# Editing a nanobody against a PadR family regulator

The target is the transcription regulator PadR N-terminal domain-containing protein from Eubacteriales.

Target sequence: MESRFAQQLKKGVLDMVVLRLICERDTYGYELLQELEKKGESFFRLKEGTLYPVLYRLEDNGLIRASWKTGEGRVSPKKYYQITEDGKRVLEEYQEIWERFSACVDRLCGEEGK

Starting nanobody, numbered sequentially along the chain: EVQLVESGGGVVQPGGSLRLSCAASGFTIGDYAMYWYRQAAGIERELIAYISIMGKKKYVDSVKGRFTISRDNSENTMYLQMNSLRAEDTGLYYCARYNLSADRFFWLSNLRLHWGQGTLVTVSS

Predicted starting complex, target first:
Amino acid sequence: MESRFAQQLKKGVLDMVVLRLICERDTYGYELLQELEKKGESFFRLKEGTLYPVLYRLEDNGLIRASWKTGEGRVSPKKYYQITEDGKRVLEEYQEIWERFSACVDRLCGEEGK
Amino acid sequence: EVQLVESGGGVVQPGGSLRLSCAASGFTIGDYAMYWYRQAAGIERELIAYISIMGKKKYVDSVKGRFTISRDNSENTMYLQMNSLRAEDTGLYYCARYNLSADRFFWLSNLRLHWGQGTLVTVSS
């Protein structure tokens, strides 16, 4: 069972991580769930009820946009997400805040502080 | 309150130079990515340059090599040095930042840019 501390840390960075994956390539909800679990080494195993609110929030803020695309062959259309120019700039800003924050936490809690 | 005040605009001949300033108050300029936009008559505002929190500088193709963005954290001010000015650079110049913390109750709710009032640059032929 995952700790409340780990859960809170994930909630704090989830928008950034999802936005980053969409920046790397256009994708859809099910594929995002699979990639989060794979790249997060099971640490970022999410349910649809957790992921789709993030996607709605990112879309409402203009950081991603959606379109319907047919896959190869006769596959049903899927709702694909693509990062916007605003999304790329906000993602970069998020990542720089995270880099500064994580470096400070490491300094305060790390071996150098001893 | 967050405020951005642009200054340094004026009339200049083609090939001339101007330095724009963006004085920030209500926040620490080094904690945010900062942007320069311009608006020519009859068109939408367009992004022309920005400087990231870590100091990375980006420019659109039309201004690369002619414009230089910088900031001075001790004066809480961003600058745009504009060289080799052309008639198409005429317009109202704005500085901006994203409002990343506008809603403490719902983060990222209603994300938008904060703008200054603008400073007019006229490149007369």
């Amino acid at each position: 069972m995952e700790s409340r501390f780990a859960q809170q840390l994930k909630k704090g960075v989830l928008d950034m991580v999802v936005l980053r994956l969409i920046c790397e390539r256009d994708t859809y909800g099910y594929e995002l769930l699979q990639e989060l679990e794979k790249k997060g080494e099971s640490f970022f195993r999410l349910k649809e009820g957790t992921l789709y609110p993030v996607l709605y929030r990112l879309e409402d803020n203009g950081l991603i946009r959606a379109s319907w695309k047919t896959g190869e062959g006769r596959v049903s259309p899927k709702k694909y997400y693509q990062i916007t120019e605003d999304g790329k700039r906000v993602l970069e800003e998020y990542q720089e805040i995270w880099e500064r924050f994580s470096a400070c936490v490491d300094r305060l809690c790390g071996e150098e502080g001893k | 309150e967050v405020q951005l005040v642009e200054s340094g605009g004026g009339v200049v001949q083609p090939g001339g130079s101007l330095r724009l300033s963006c004085a920030a108050s209500g926040f620490t300029i080094g904690d945010y990515a900062m942007y320069w936009y311009r608006q020519a008559a009859g068109i939408e505002r367009e992004l022309i340059a920005y400087i990231s929190i870590m100091g990375k500088k980006k420019y659109v193709d039309s201004v690369k090599g002619r414009f230089t963005i910088s900031r001075d954290n001790s004066e809480n001010t961003m600058y745009l040095q504009m060289n080799s000015l052309r008639a198409e650079d005429t317009g109202l110049y704005y500085c901006a930042r994203y409002n990343l913390s506008a809603d403490r109750f719902f983060w990222l709710s209603n994300l938008r840019l904060h703008w200054g009032q603008g400073t007019l640059v006229t490149v007369s032929s």

All structures here are predictions, and the binding outcomes are computed from them rather than measured.

## D31F

D31F, in the binder's CDR1, is predicted to bind far worse than the starting design. D31 forms a salt bridge with target R100, and phenylalanine has no charge to offer the arginine. The model cannot place the variant reliably, so the lost charge pair is a likely explanation only.

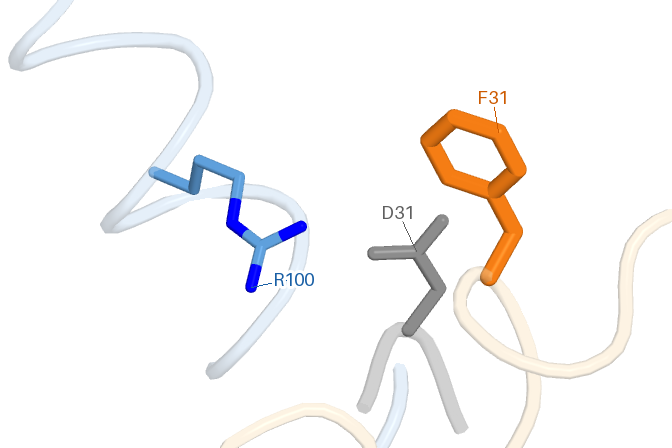
Binder edit D31F beside target R100, with the old side chain in gray, the new one in orange and the target in blue. Dashes in these pictures mark polar contacts in a single prediction; the text follows the consensus of the predictions, so the two can differ.

## A33K/L108P

Pairing A33K in CDR1 with L108P in CDR3 is expected to reduce affinity sharply. A33 rests against target E93 and hydrogen-bonds to it through the backbone. L108 makes a backbone hydrogen bond to target N61 and touches target Y94. No dependable complex emerges. Lysine may crowd the first site and proline may distort the second, but this variant cannot separate the two.

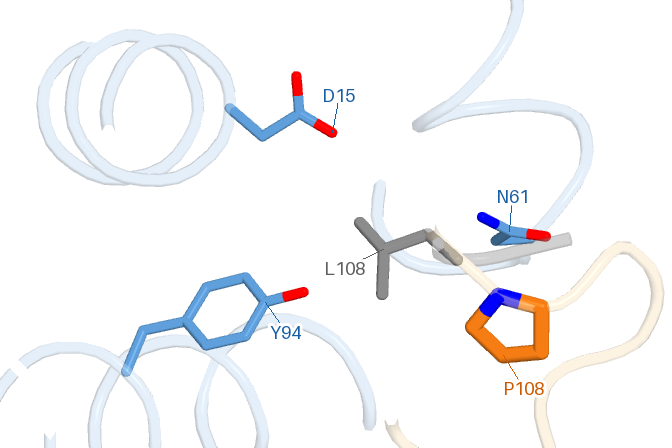
Binder edit L108P with target D15, N61 and Y94.

## I53F

The calculation strongly disfavors I53F in CDR2. I53 nestles against E93, E96 and I97 on a target helix, and its backbone hydrogen-bonds to E96. The variant's binding geometry is uncertain. Since both side chains are hydrophobic, the trouble is probably shape: a broad, rigid ring may not fit where isoleucine does.

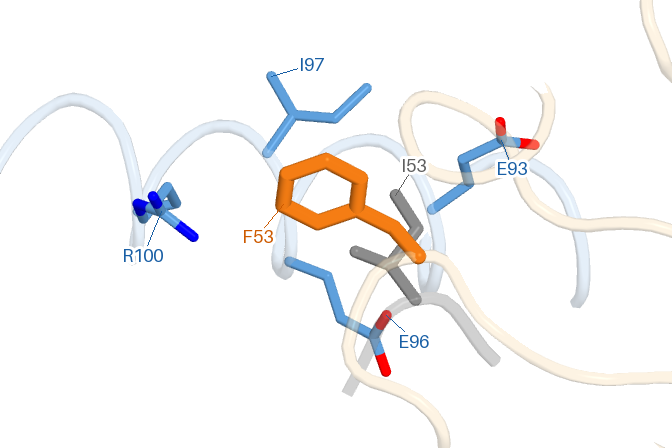
Binder edit I53F with target E93, E96, I97 and R100.

## Y98L

With Y98L in CDR3, the nanobody is much less likely to bind, by the model. Y98 hydrogen-bonds to target D86 and R89 while packing against D86 and V90. Leucine has neither the reach nor the hydroxyl for this double role, which may be why no convincing arrangement is found. The starting design remains the best design so far.

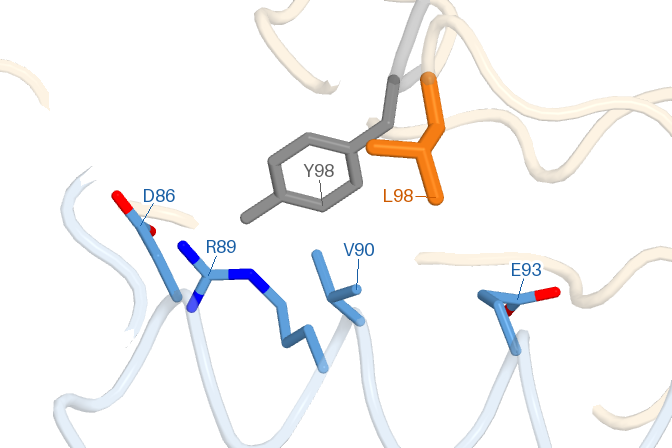
Binder edit Y98L with target D86, R89, V90 and E93.

## N99D

N99D, also in CDR3, is expected to enhance affinity and is carried forward. Neither residue keeps a steady contact with the target. Farther along the loop, however, binder L108 gains packing against target N61, and binder L111 against target V90. The new negative charge may act indirectly, by changing how the loop sits.

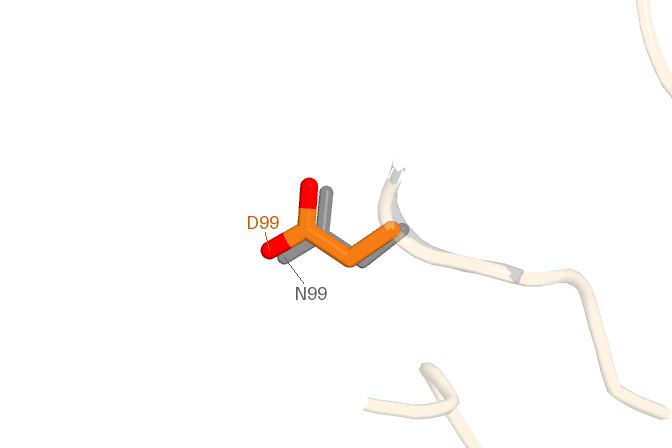
Binder edit N99D, with no target residue near enough to draw.

## M54S

M54S in CDR2 is predicted to weaken binding greatly relative to the N99D design. M54 lies against target E96 and R100. Serine keeps the backbone hydrogen bond to E96 and adds one from its side chain, but gives up the packing.

Elsewhere, binder K56 loses its salt bridge with target E96, binder W107 its packing on target K11, and binder L108 its backbone bond to target N61. The longer side chain seems to help seat the whole nanobody.

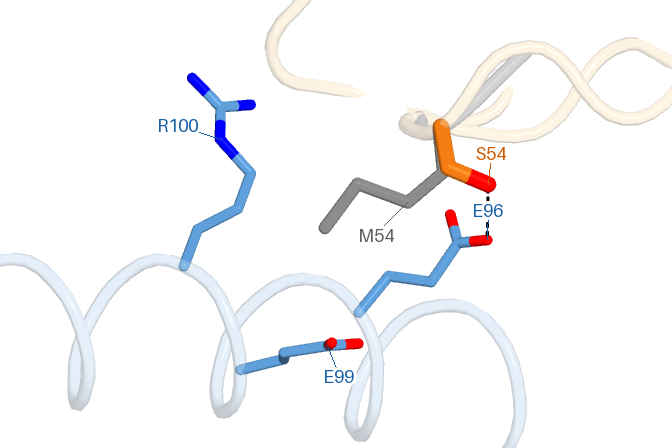
Binder edit M54S with target E96, E99 and R100.

## Y32H/S52T

The calculation favors Y32H/S52T, spanning CDR1 and CDR2, and both edits join N99D. Binder residue 32 only grazes target E93 before and after, while threonine preserves serine's hydrogen bond to target E96 and adds a methyl group.

Binder L100 gains packing on target V90, although binder I53 no longer packs on target E93 and binder K56 loses a salt bridge with target E92. These mixed changes do not clearly explain the gain, and neither edit can be credited alone.

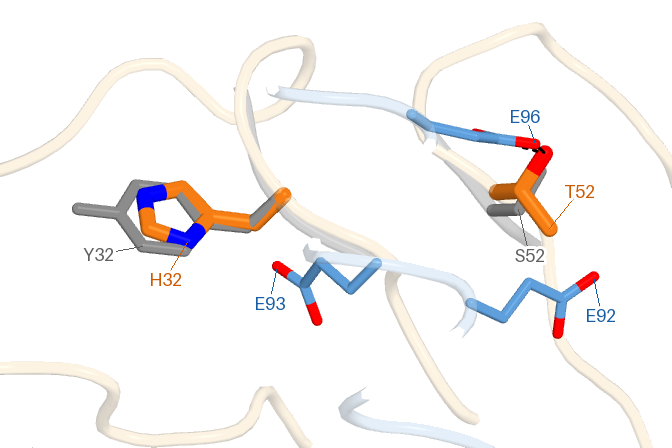
Binder edits Y32H/S52T with target E92, E93 and E96.

## Y35E

Y35E in CDR1 is predicted to bind far worse than the best design so far. Y35 leans against target R89. Glutamate might look like a natural partner for arginine, yet the model settles on no trustworthy complex. The broad face of the ring apparently serves this site better than an opposite charge does.

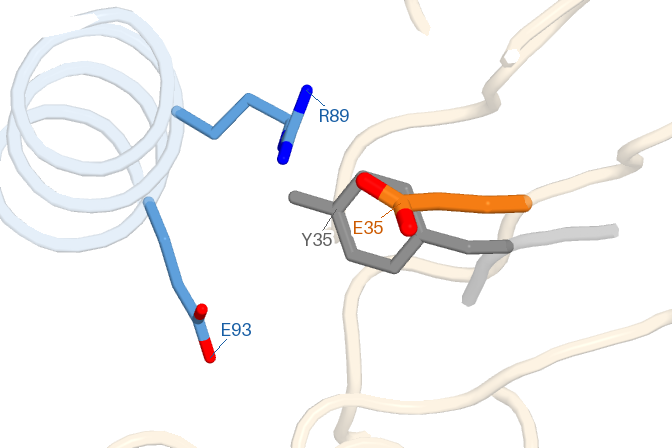
Binder edit Y35E with target R89 and E93.

## Y35V/S109N

A large drop in affinity is expected from Y35V/S109N, whose position on the target is left unresolved. Valine is hydrophobic but much shorter than the tyrosine that meets target R89. S109, in CDR3, merely brushes target N61. Together with Y35E, this points toward loss of the ring, although S109N may contribute.

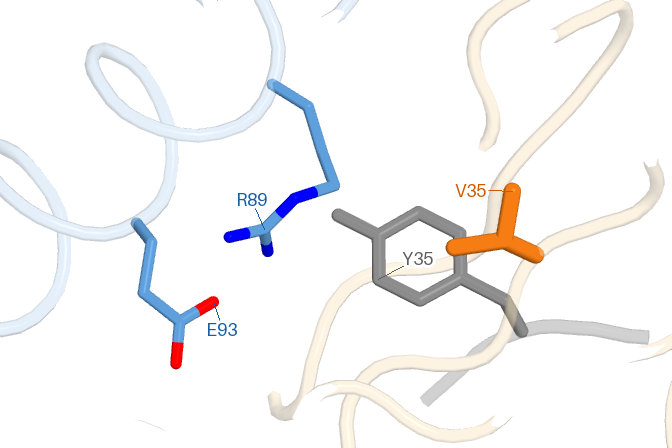
Binder edit Y35V with target R89 and E93.

## M54K

M54K leaves predicted binding about the same and is not kept. In the best design so far, binder M54 packs against target E96, E99 and R100. Lysine retains the backbone bond and packing at E96 and forms a salt bridge with E99. Its long hydrocarbon stem plausibly stands in for methionine as serine cannot, while the charge brings no net gain.

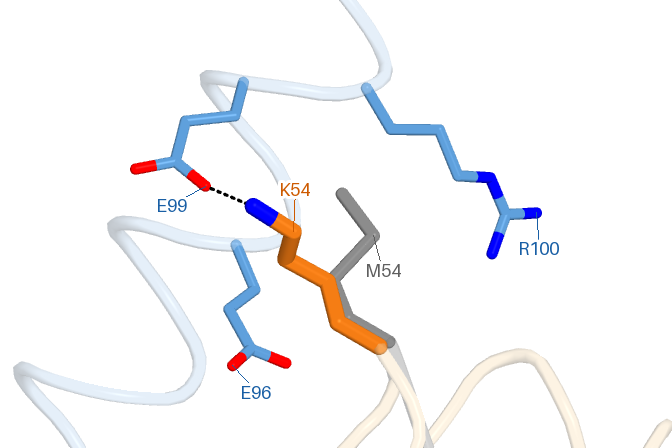
Binder edit M54K with target E96, E99 and R100.

## M54L/N110R

The calculation is indifferent to M54L/N110R, so neither edit is adopted. Leucine keeps the backbone bond and packing at target E96, again suggesting that this is the important part of the position's job. In CDR3, N110R trades a backbone hydrogen bond to target N61 for glancing contact with target D60 and N61. Binder L111 gains packing on target D86, so losses and gains may offset each other.

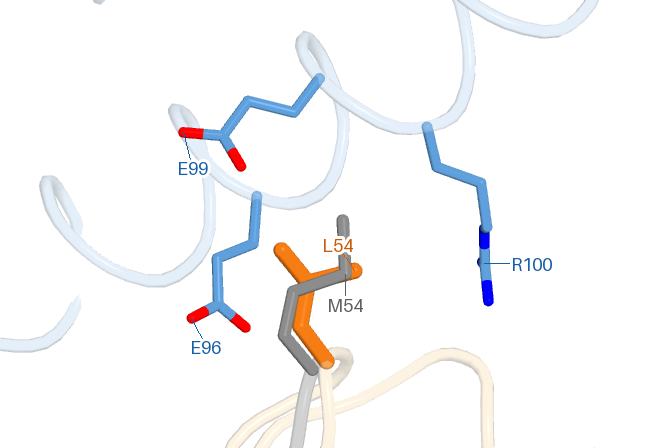
Binder edit M54L with target E96, E99 and R100.

## L100R

L100R in CDR3 makes binding far less likely, by the model. Binder L100 sits against target V90, E93 and Y94, and with arginine there the complex cannot be modelled with confidence. Despite the nearby glutamate, this patch appears to suit a compact hydrophobic group, probably because a long, charged one is costly to bury.

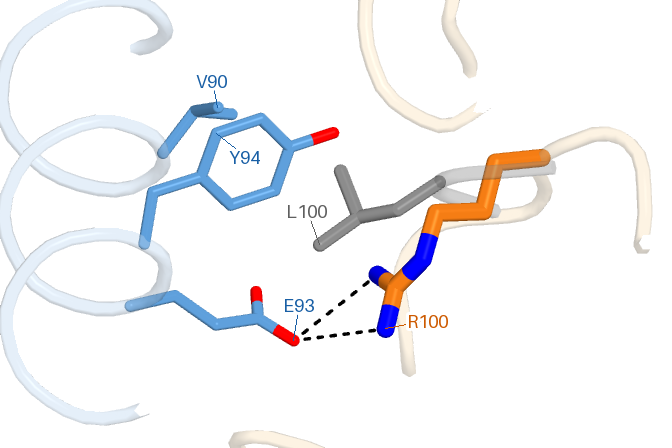
Binder edit L100R with target V90, E93 and Y94.

## G30F

Expected affinity is essentially unchanged by G30F in CDR1, and glycine stays. Both residues hydrogen-bond to target R100 through the backbone, an interaction that needs no particular side chain. The ring finds no partner of its own, and new packing between binder T52 and target E92 brings no evident benefit.

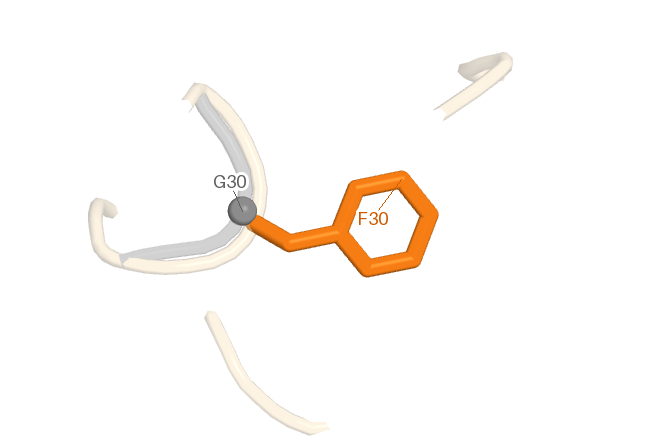
Binder edit G30F, shown without any target residue.

## F106G

F106G in CDR3 is predicted to strengthen binding, and it is carried forward with Y32H/S52T/N99D. Neither phenylalanine nor glycine touches the target consistently, so the contacts do not explain the result. One possibility is that glycine's backbone freedom eases the loop into its bound shape.

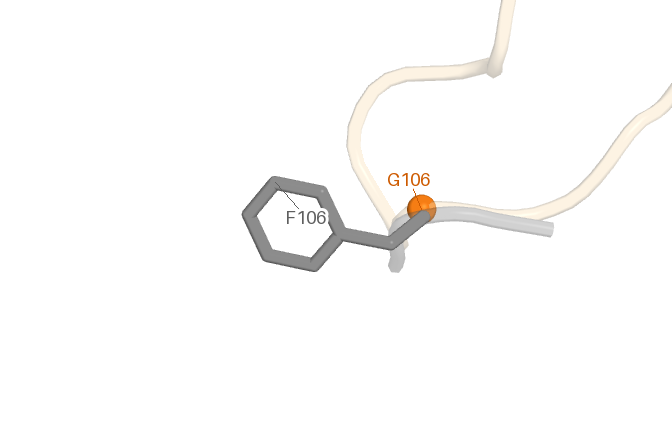
Binder edit F106G, with no target residue close enough to show.

## Y50R/K56E

Against this new best design so far, the CDR2 pair Y50R/K56E is expected to reduce affinity. Arginine replaces tyrosine's hydrogen bond to target E92 with a salt bridge, but also brings a positive charge close to target R89. K56E removes a salt bridge with target E96 and makes no lasting contact in its place. The repulsion, the lost bridge or both could be responsible.

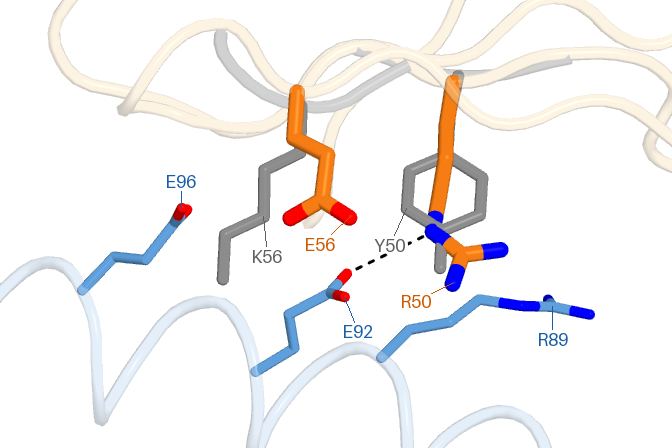
Binder edits Y50R/K56E with target R89, E92 and E96.

## S109R

S109R in CDR3 is predicted to bind about equally well and is set aside. Like serine, arginine only skims target N61. Tolerance of such a change in size and charge suggests that this side chain has room at the edge of the interface.

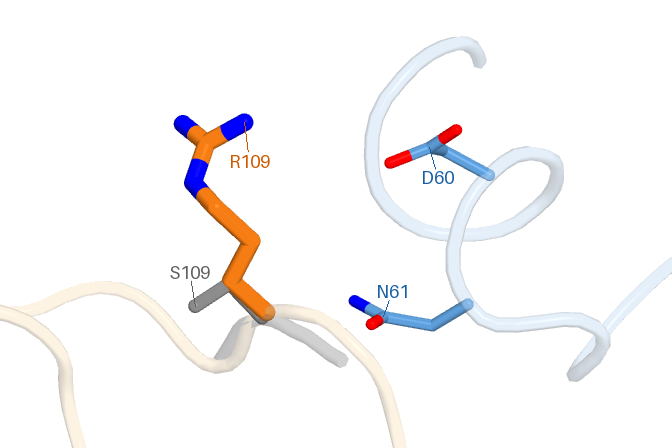
Binder edit S109R with target D60 and N61.

## Y50G

Y50G in CDR2 is neither favored nor disfavored by the calculation, and tyrosine is retained. Glycine loses the hydrogen bond to target E92 and supplies nothing in return, so that bond appears dispensable. The setback with Y50R/K56E therefore probably comes from its altered charges more than from the missing tyrosine.

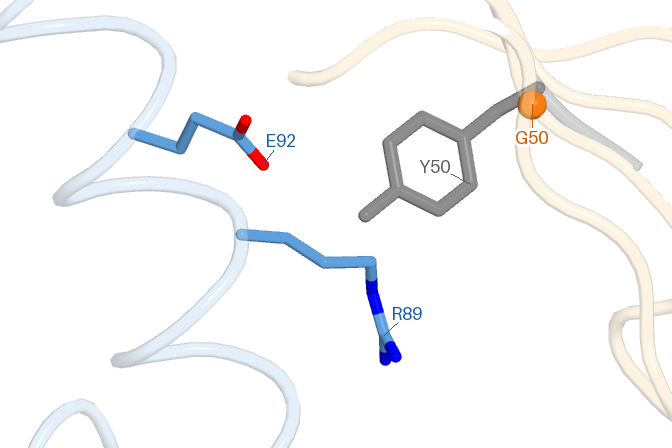
Binder edit Y50G with target R89 and E92.

## Y98N

Y98N in CDR3 is predicted to weaken binding severely. Tyrosine's hydrogen bonds to target D86 and R89, and its packing on those residues and V90, give way to a hydrogen bond with target E93. Binder L100 also loses its packing on V90, and binder L108 its backbone bond and packing at target N61.

New packing of binder Y50 on R89 and a backbone bond from binder F105 to target K11 do not compensate. Taken with Y98L, this suggests that the site needs bulk and a polar tip together.

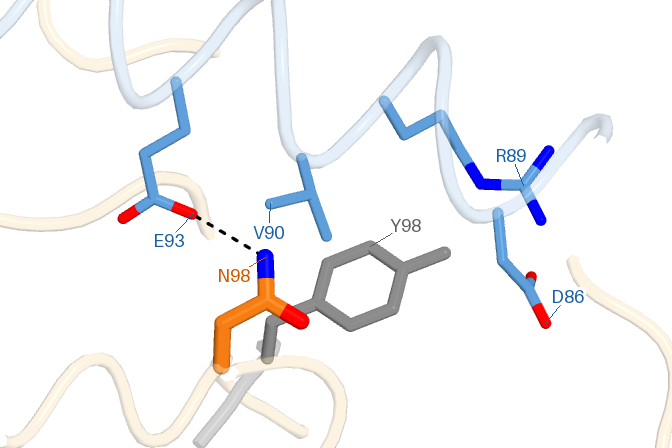
Binder edit Y98N with target D86, R89, V90 and E93.

## A33K

On its own, A33K in CDR1 is strongly disfavored by the calculation. Alanine lies close enough to target E93 for both packing and a backbone hydrogen bond, whereas the lysine variant has no reliable placement. Lack of room probably outweighs any attraction to the nearby glutamates. This edit could account for the A33K/L108P result, leaving the effect of proline unknown.

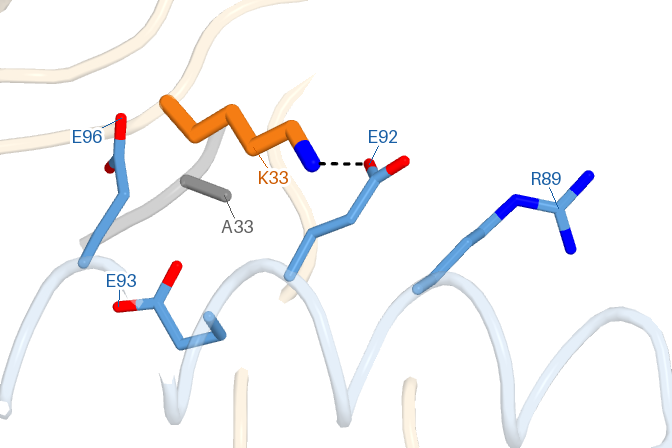
Binder edit A33K with target R89, E92, E93 and E96.

## The final design: Y32H/S52T/N99D/F106G

The best design overall carries Y32H/S52T/N99D/F106G. It is predicted to bind far better than the start, with moderate confidence in the modelled interface.

Final sequence: EVQLVESGGGVVQPGGSLRLSCAASGFTIGDHAMYWYRQAAGIERELIAYITIMGKKKYVDSVKGRFTISRDNSENTMYLQMNSLRAEDTGLYYCARYDLSADRFGWLSNLRLHWGQGTLVTVSS

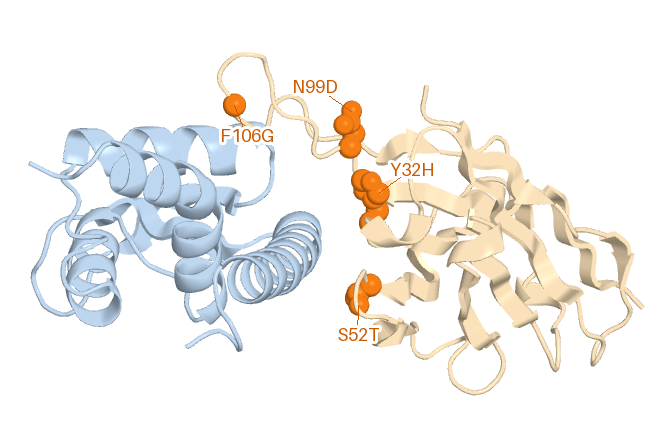
The final complex, with the target in pale blue, the binder in pale orange and side chains that differ from the start as orange spheres.

## What this target wants from a binder

The predictions favor a close fit along the helical stretch from target D86 to R100. At one end, they prefer binder Y98 for bonding and packing around target D86, R89 and V90, and an aromatic ring at binder 35 against R89. In the middle, they favor a small residue at binder 33 beside target E93, with aliphatic side chains at binder 53 and 100. Farther along, they prefer a side chain at binder 54 long enough to pack on target E96, and an acid at binder 31 facing target R100. Binder T52 and K56 add polar contacts to E96, while the CDR3 backbone holds target N61.

The calculations argue against enlarging binder 33 or 53, shrinking 35 or 98, cutting 54 down to serine, or swapping snug packing for a charge just because an opposite charge is nearby. Binder 30, 50 and 109 each tolerate a large change without benefit. The favored variants preserve the main contact residues and make conservative or peripheral edits, including at CDR3 positions with no steady contact of their own.